Designing a minibinder against a Shewanella PapB/FocB family regulator

This site poses a problem of mixed chemistry: a binder must cover exposed hydrophobic side chains while satisfying the asparagines, serines and backbone groups among them. The target is a PapB/FocB family fimbrial expression transcriptional regulator from Shewanella sp. Actino-trap-3, and the starting design is an 89-residue minibinder that engages it with three helices.

Target sequence: MNYLIQGGEPAERLQLLLQLTRIDSVEVIEALRSHYIYGLSKGNAAAVNCIEKSNLTRAIQRINEVAEVIEKVKALDWNKFGYKFEPREVA

Starting binder: DDEEDFTDEEIIKKVKKIAKKFKKLLKKLNKARGSGKAEKLRRKIKRKFRELEKLLKKAKKNPEKVRDTWRQAIKAMEAEDDDDDDEDD

Predicted starting complex, target first:
Amino acid sequence: MNYLIQGGEPAERLQLLLQLTRIDSVEVIEALRSHYIYGLSKGNAAAVNCIEKSNLTRAIQRINEVAEVIEKVKALDWNKFGYKFEPREVA
Amino acid sequence: DDEEDFTDEEIIKKVKKIAKKFKKLLKKLNKARGSGKAEKLRRKIKRKFRELEKLLKKAKKNPEKVRDTWRQAIKAMEAEDDDDDDEDD
Repeated sequence: MNYLIQGGEPAERLQLLLQLTRIDSVEVIEALRSHYIYGLSKGNAAAVNCIEKSNLTRAIQRINEVAEVIEKVKALDWNKFGYKFEPREVA
Repeated sequence: DDEEDFTDEEIIKKVKKIAKKFKKLLKKLNKARGSGKAEKLRRKIKRKFRELEKLLKKAKKNPEKVRDTWRQAIKAMEAEDDDDDDEDD
């Protein structure tokens, strides 16, 4: 399932997700930005950044795996704290 | 760096113009793959991304509207196919 929106992702969110991946190729990162921030199809994003579409597809799969984990953490926090997150002290 | 010269109408118009130029650059890039010309075209395309980032920052009043306008323009551009942009057949 897609946890990111093509052309609808803020650059900061994508940057944070990338920090949780091992993706460090400049061209792959720029292709992810082209796809998720600027809304290009996978084919055009890959062409603009001079990478193979399969490399971009693998990167998309990897970043969605990270985003899925984050959504699971958010769900646990929601179940425990509700809408507003409050710091807890455990003595 | 707050530049409030842009109205919603002006920003939307600029976004649509950038998207139209972007489509022409993409069409040229697809035809010029593997040549030295392709690298120049990629640089021009990335400049368009920077121009869009500037517009998004300047749209502090309605950034969601600008983002939606851009997303729709790109989606329509790519959904229209590979044959051309606004030129007649």

All structures and effects on binding are computed, not measured. Each variant is built on and compared with the template, the best design so far. Mutations are always in the binder, and the partners they contact belong to the target.

1. Asn30→Tyr replaces a helix 1 residue that only grazes the target's Asn44 and Ala47. The mutation is expected to enhance affinity, and this variant becomes the template. Tyr30 hydrogen-bonds to Asn44 and lies against Ala47, probably because it offers both a long reach and a broad ring face. The gain comes even though binder Phe49 loses Ser34 and binder Glu53 loses its salt bridge to Arg33.

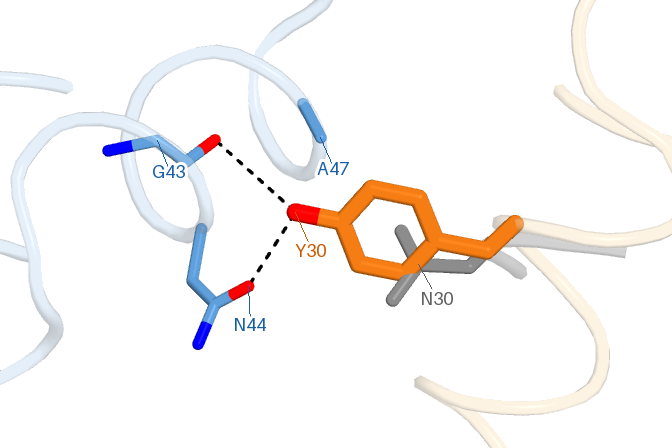
Asn30→Tyr beside Gly43, Asn44 and Ala47, with the old side chain gray, the new one orange and target residues blue. These views use one predicted model apiece and draw its polar contacts as dashes; the description keeps to bonds found in a majority of the models.

2. Leu29→Phe enlarges a helix 1 side chain that rests on target Val48. This is expected to reduce affinity. The ring reaches Ala47 as well as Val48, but binder Arg42 loses its hydrogen bond to the Ala47 backbone, so the extra bulk may disturb its neighbours.

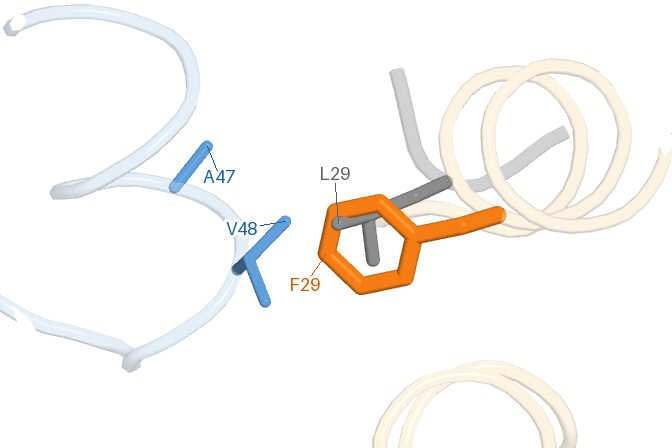
Leu29→Phe with target Ala47 and Val48.

3. Phe49→Gln puts an amide in helix 2 where a ring contacts target Tyr38 and Leu40. Reduced affinity is expected. Gln49 keeps Tyr38 and hydrogen-bonds to Ser34 but gives up Leu40, while binder Tyr30 leaves Ala47. The new polar contact apparently cannot repay the lost hydrophobic cover.

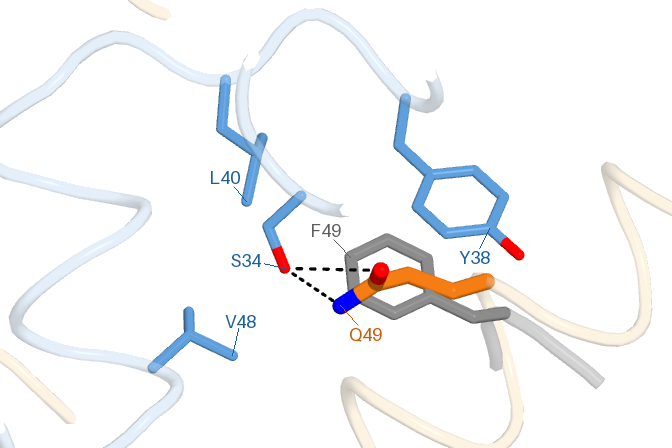
Phe49→Gln among target Ser34, Tyr38, Leu40 and Val48.

4. Phe49→Val and Glu78→Asp shorten both the side chain covering target Tyr38 and Leu40 and a helix 3 acid that hydrogen-bonds to Ser41 and Asn44. Together they are expected to reduce affinity sharply. No reliable binding mode emerges. Both replacements may fall short of their partners, but their effects cannot be separated.

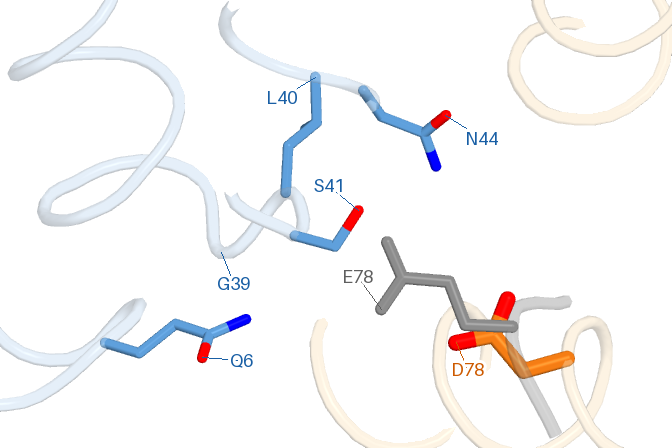
Glu78→Asp near target Gln6, Gly39, Leu40, Ser41 and Asn44.

5. Leu26→Ser shrinks a helix 1 residue lying against target Asn44, and Glu53→Arg reverses the charge of a helix 2 residue that touches and hydrogen-bonds to Tyr38. The pair is expected to reduce affinity greatly. The binder cannot be placed with confidence, and either mutation could be responsible.

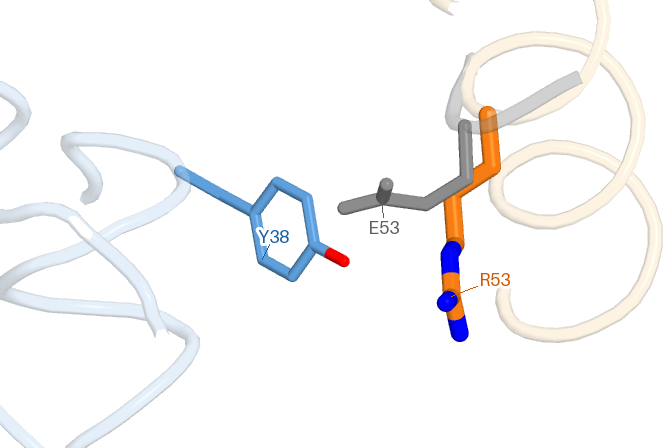
Glu53→Arg beside target Tyr38, with the variant superposed on the template's pose.

6. Arg71→Asp alters a helix 3 residue that leans on Gly7 in a target loop. The variant is expected to reduce affinity. Asp71 scarcely reaches Gly7, which suggests that it is too short, although its negative charge may also matter.

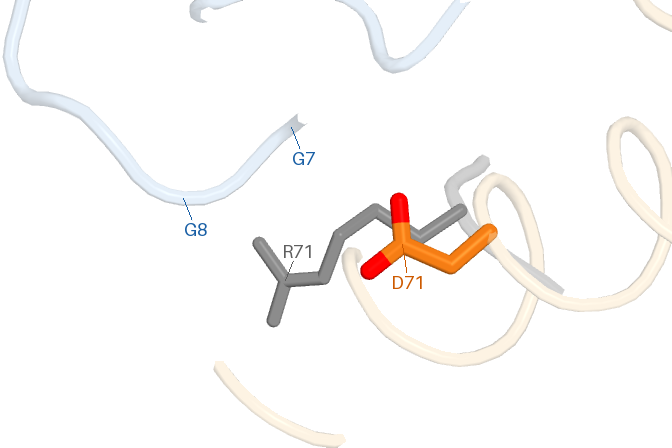
Arg71→Asp near target Gly7 and Gly8.

7. Leu29→Lys brings a charge to the contact with target Val48. A large reduction in affinity is expected. Lys29 still touches Val48 and hydrogen-bonds to the Ala47 backbone, but binder Arg42 loses its own bond there, and binder Tyr30 releases both Asn44 and Ala47. The lysine seems to gain its contact at its neighbours' expense.

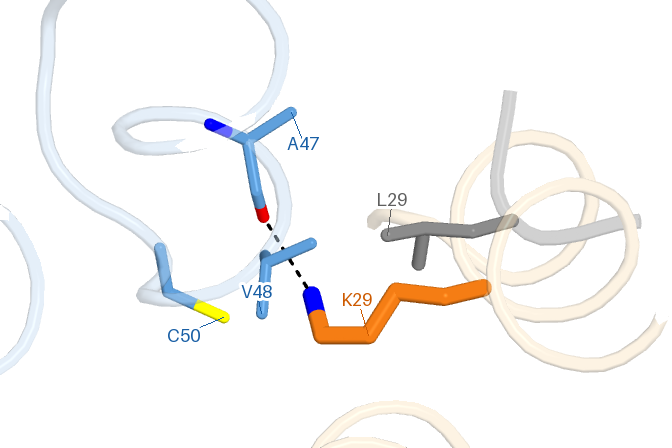
Leu29→Lys with target Ala47, Val48 and Cys50.

8. Phe49→His substitutes a smaller, polar ring for the one against target Tyr38 and Leu40. This mutation is expected to reduce affinity severely. With no dependable pose, the contacts cannot be examined, but aromaticity alone seems insufficient here. The size and hydrophobicity of phenylalanine probably matter.

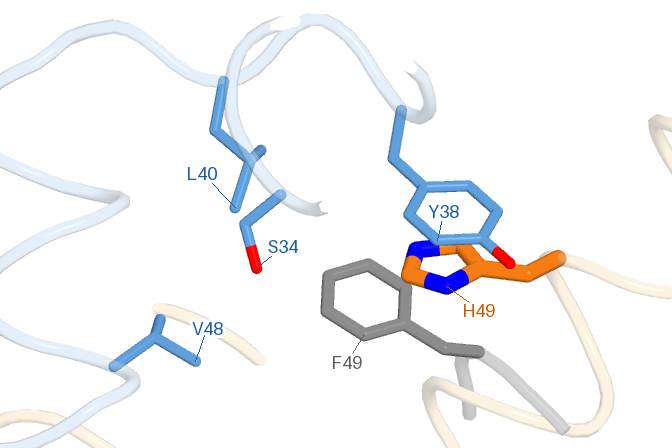
Phe49→His among target Ser34, Tyr38, Leu40 and Val48.

9. Lys46→Tyr changes a helix 2 residue hydrogen-bonded to target Asn49, while Arg71→Gln changes the one resting on Gly7. Affinity is expected to stay about the same, and the template is retained. Tyr46 preserves the Asn49 bond, and Gln71 keeps Gly7 while adding a hydrogen bond to the Tyr38 backbone. Binder Arg42 loses its bond to Ala47. Neither mutated position appears to need a positive charge, though opposing effects could be cancelling.

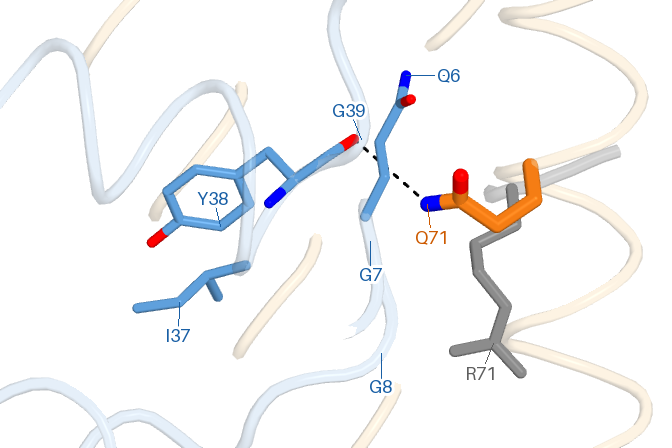
Arg71→Gln near target Gln6, Gly7, Gly8, Ile37, Tyr38 and Gly39.

10. Glu78→Val removes the carboxylate that hydrogen-bonds to target Asn44 and to both the side chain and backbone of Ser41. Expected affinity falls. Val78 makes no lasting contact with the target, presumably because it has neither the reach nor the hydrogen-bond acceptors that this polar spot calls for.

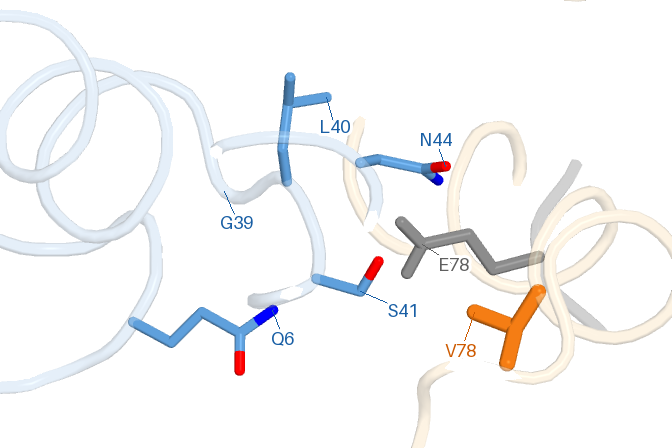
Glu78→Val near target Gln6, Gly39, Leu40, Ser41 and Asn44.

11. Tyr30→Asn takes away the ring at target Asn44 and Ala47, and Arg42→Lys replaces a helix 2 residue that bonds to the Ala47 backbone and lies across Val48 and Cys50. The combination is expected to reduce affinity markedly. Asn30 only brushes its partners, and Lys42 retains just Cys50. Both loosen the hold around Ala47, but since asparagine is already disfavoured at position 30, the cost of the lysine is unclear.

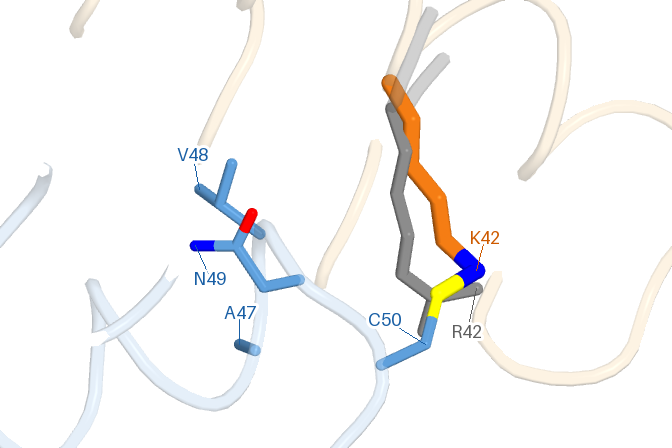
Arg42→Lys with target Ala47, Val48, Asn49 and Cys50.

12. Leu29→Ala trims the side chain on target Val48 to a methyl group. Here the expected reduction in affinity is large. Ala29 has no stable contact, and hydrogen bonds disappear from binder Tyr30 to Asn44, Arg42 to Ala47 and Lys46 to Asn49. Since larger, charged and smaller replacements all fare worse, leucine probably supplies a fit that also steadies the surrounding contacts.

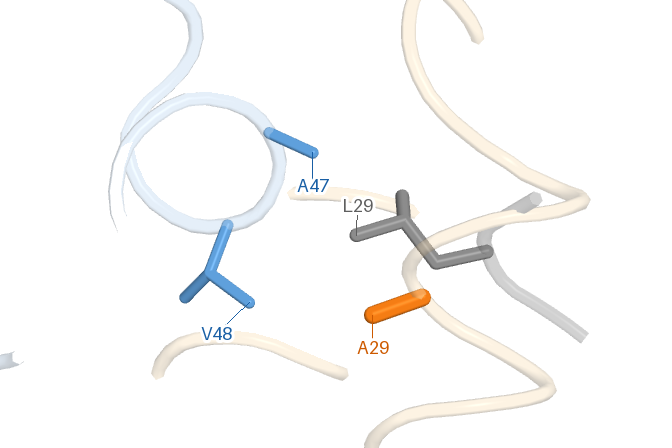
Leu29→Ala with target Ala47 and Val48.

13. Arg42→Leu and Phe49→Met place aliphatic side chains where arginine meets target Ala47, Val48 and Cys50 and phenylalanine meets Tyr38 and Leu40. The variant is expected to reduce affinity substantially. Leu42 keeps Val48 and Cys50 but cannot make the backbone hydrogen bond, and Met49 touches Ser34 and Tyr38 but misses Leu40. Either loss could contribute, and the return of the salt bridge from binder Glu53 to Arg33 does not compensate.

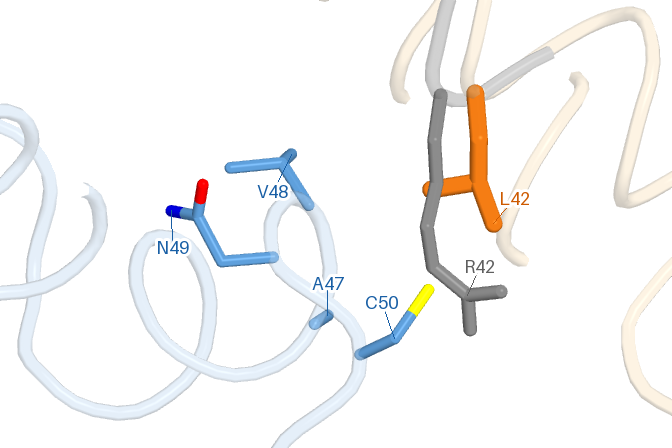
Arg42→Leu with target Ala47, Val48, Asn49 and Cys50.

14. Leu52→Arg changes a helix 2 residue beside target Tyr38, and Ala76→Glu changes a helix 3 residue with no regular target contact. Enhanced affinity is expected, so both mutations enter the template. Arg52 stays against Tyr38 and Glu76 remains out of contact, while binder Lys46 gains Val48 and binder Phe49 regains Ser34. Subtly better seating is possible, but the contacts do not clearly explain the gain or assign it to either mutation.

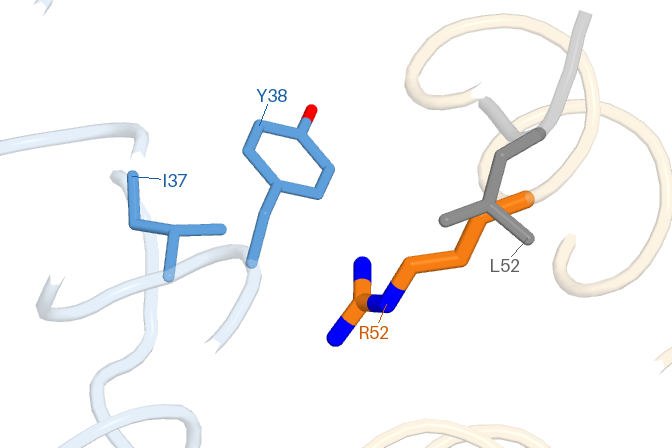
Leu52→Arg beside target Ile37 and Tyr38.

15. Leu26→Pro replaces the residue against target Asn44, and Glu53→Tyr replaces the acid hydrogen-bonded to Tyr38. These mutations are expected to reduce affinity steeply. No trustworthy arrangement of the complex is found. Proline may distort helix 1, and tyrosine may crowd Tyr38, but as in variant 5 the two positions change together.

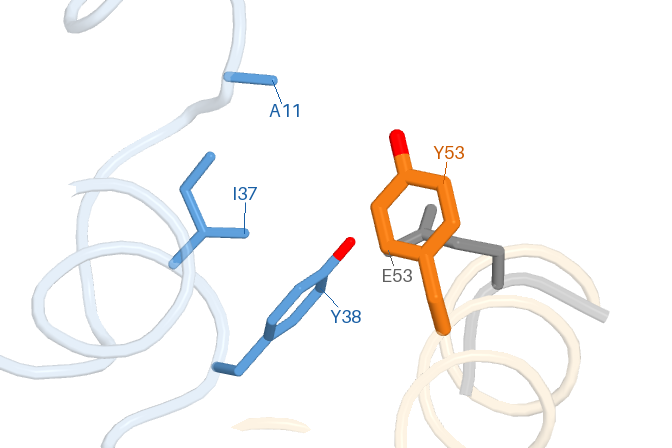
Glu53→Tyr near target Ala11, Ile37 and Tyr38.

16. Tyr30→Asn, on its own, restores the starting residue where tyrosine engages target Asn44 and Ala47. The reversion is expected to reduce affinity strongly. Asn30 does hydrogen-bond to Asn44 in this setting, but the Ala47 contact is gone, and binder Lys46 leaves Val48. The ring's packing therefore seems to count for much of tyrosine's advantage.

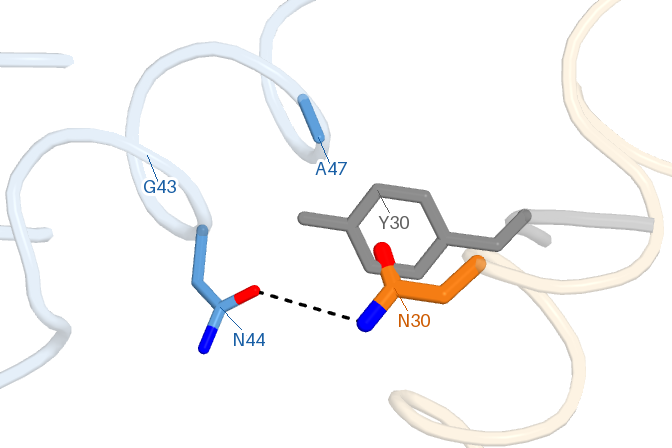
Tyr30→Asn beside target Gly43, Asn44 and Ala47.

The best design overall is variant 14, which carries Asn30→Tyr, Leu52→Arg and Ala76→Glu. Its interface is modelled with confidence, and its predicted affinity is far above that of the starting design.

Final binder: DDEEDFTDEEIIKKVKKIAKKFKKLLKKLYKARGSGKAEKLRRKIKRKFREREKLLKKAKKNPEKVRDTWRQAIKEMEAEDDDDDDEDD

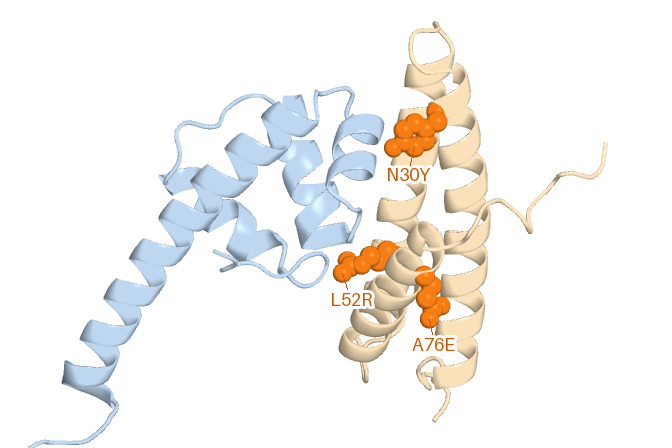
The final complex, with the target pale blue, the binder pale orange and side chains that differ from the start shown as orange spheres.

The predictions favour well-fitted hydrophobic cover over two target patches, edged with hydrogen bonds. At target Tyr38 and Leu40, they prefer a large nonpolar ring at binder position 49, accompanied by Phe22, Trp70 and Ile74, which are untested. Around target Ala47 and Val48, they prefer leucine at position 29 and a tyrosine at 30 that both packs and bonds to Asn44. Position 78 suits a long hydrogen-bond acceptor such as glutamate for Ser41 and Asn44, and position 71 seems to need a polar side chain long enough to reach Gly7.

The support for binder Leu26, Arg42, Arg52, Glu53 and Glu76 comes only from paired mutations, so keeping them is prudent but their individual worth is unknown. The predictions argue against shrinking the main contact residues, adding bulk or charge at position 29, and trading the hydrophobic ring at 49 for a polar group, even one that makes a new hydrogen bond.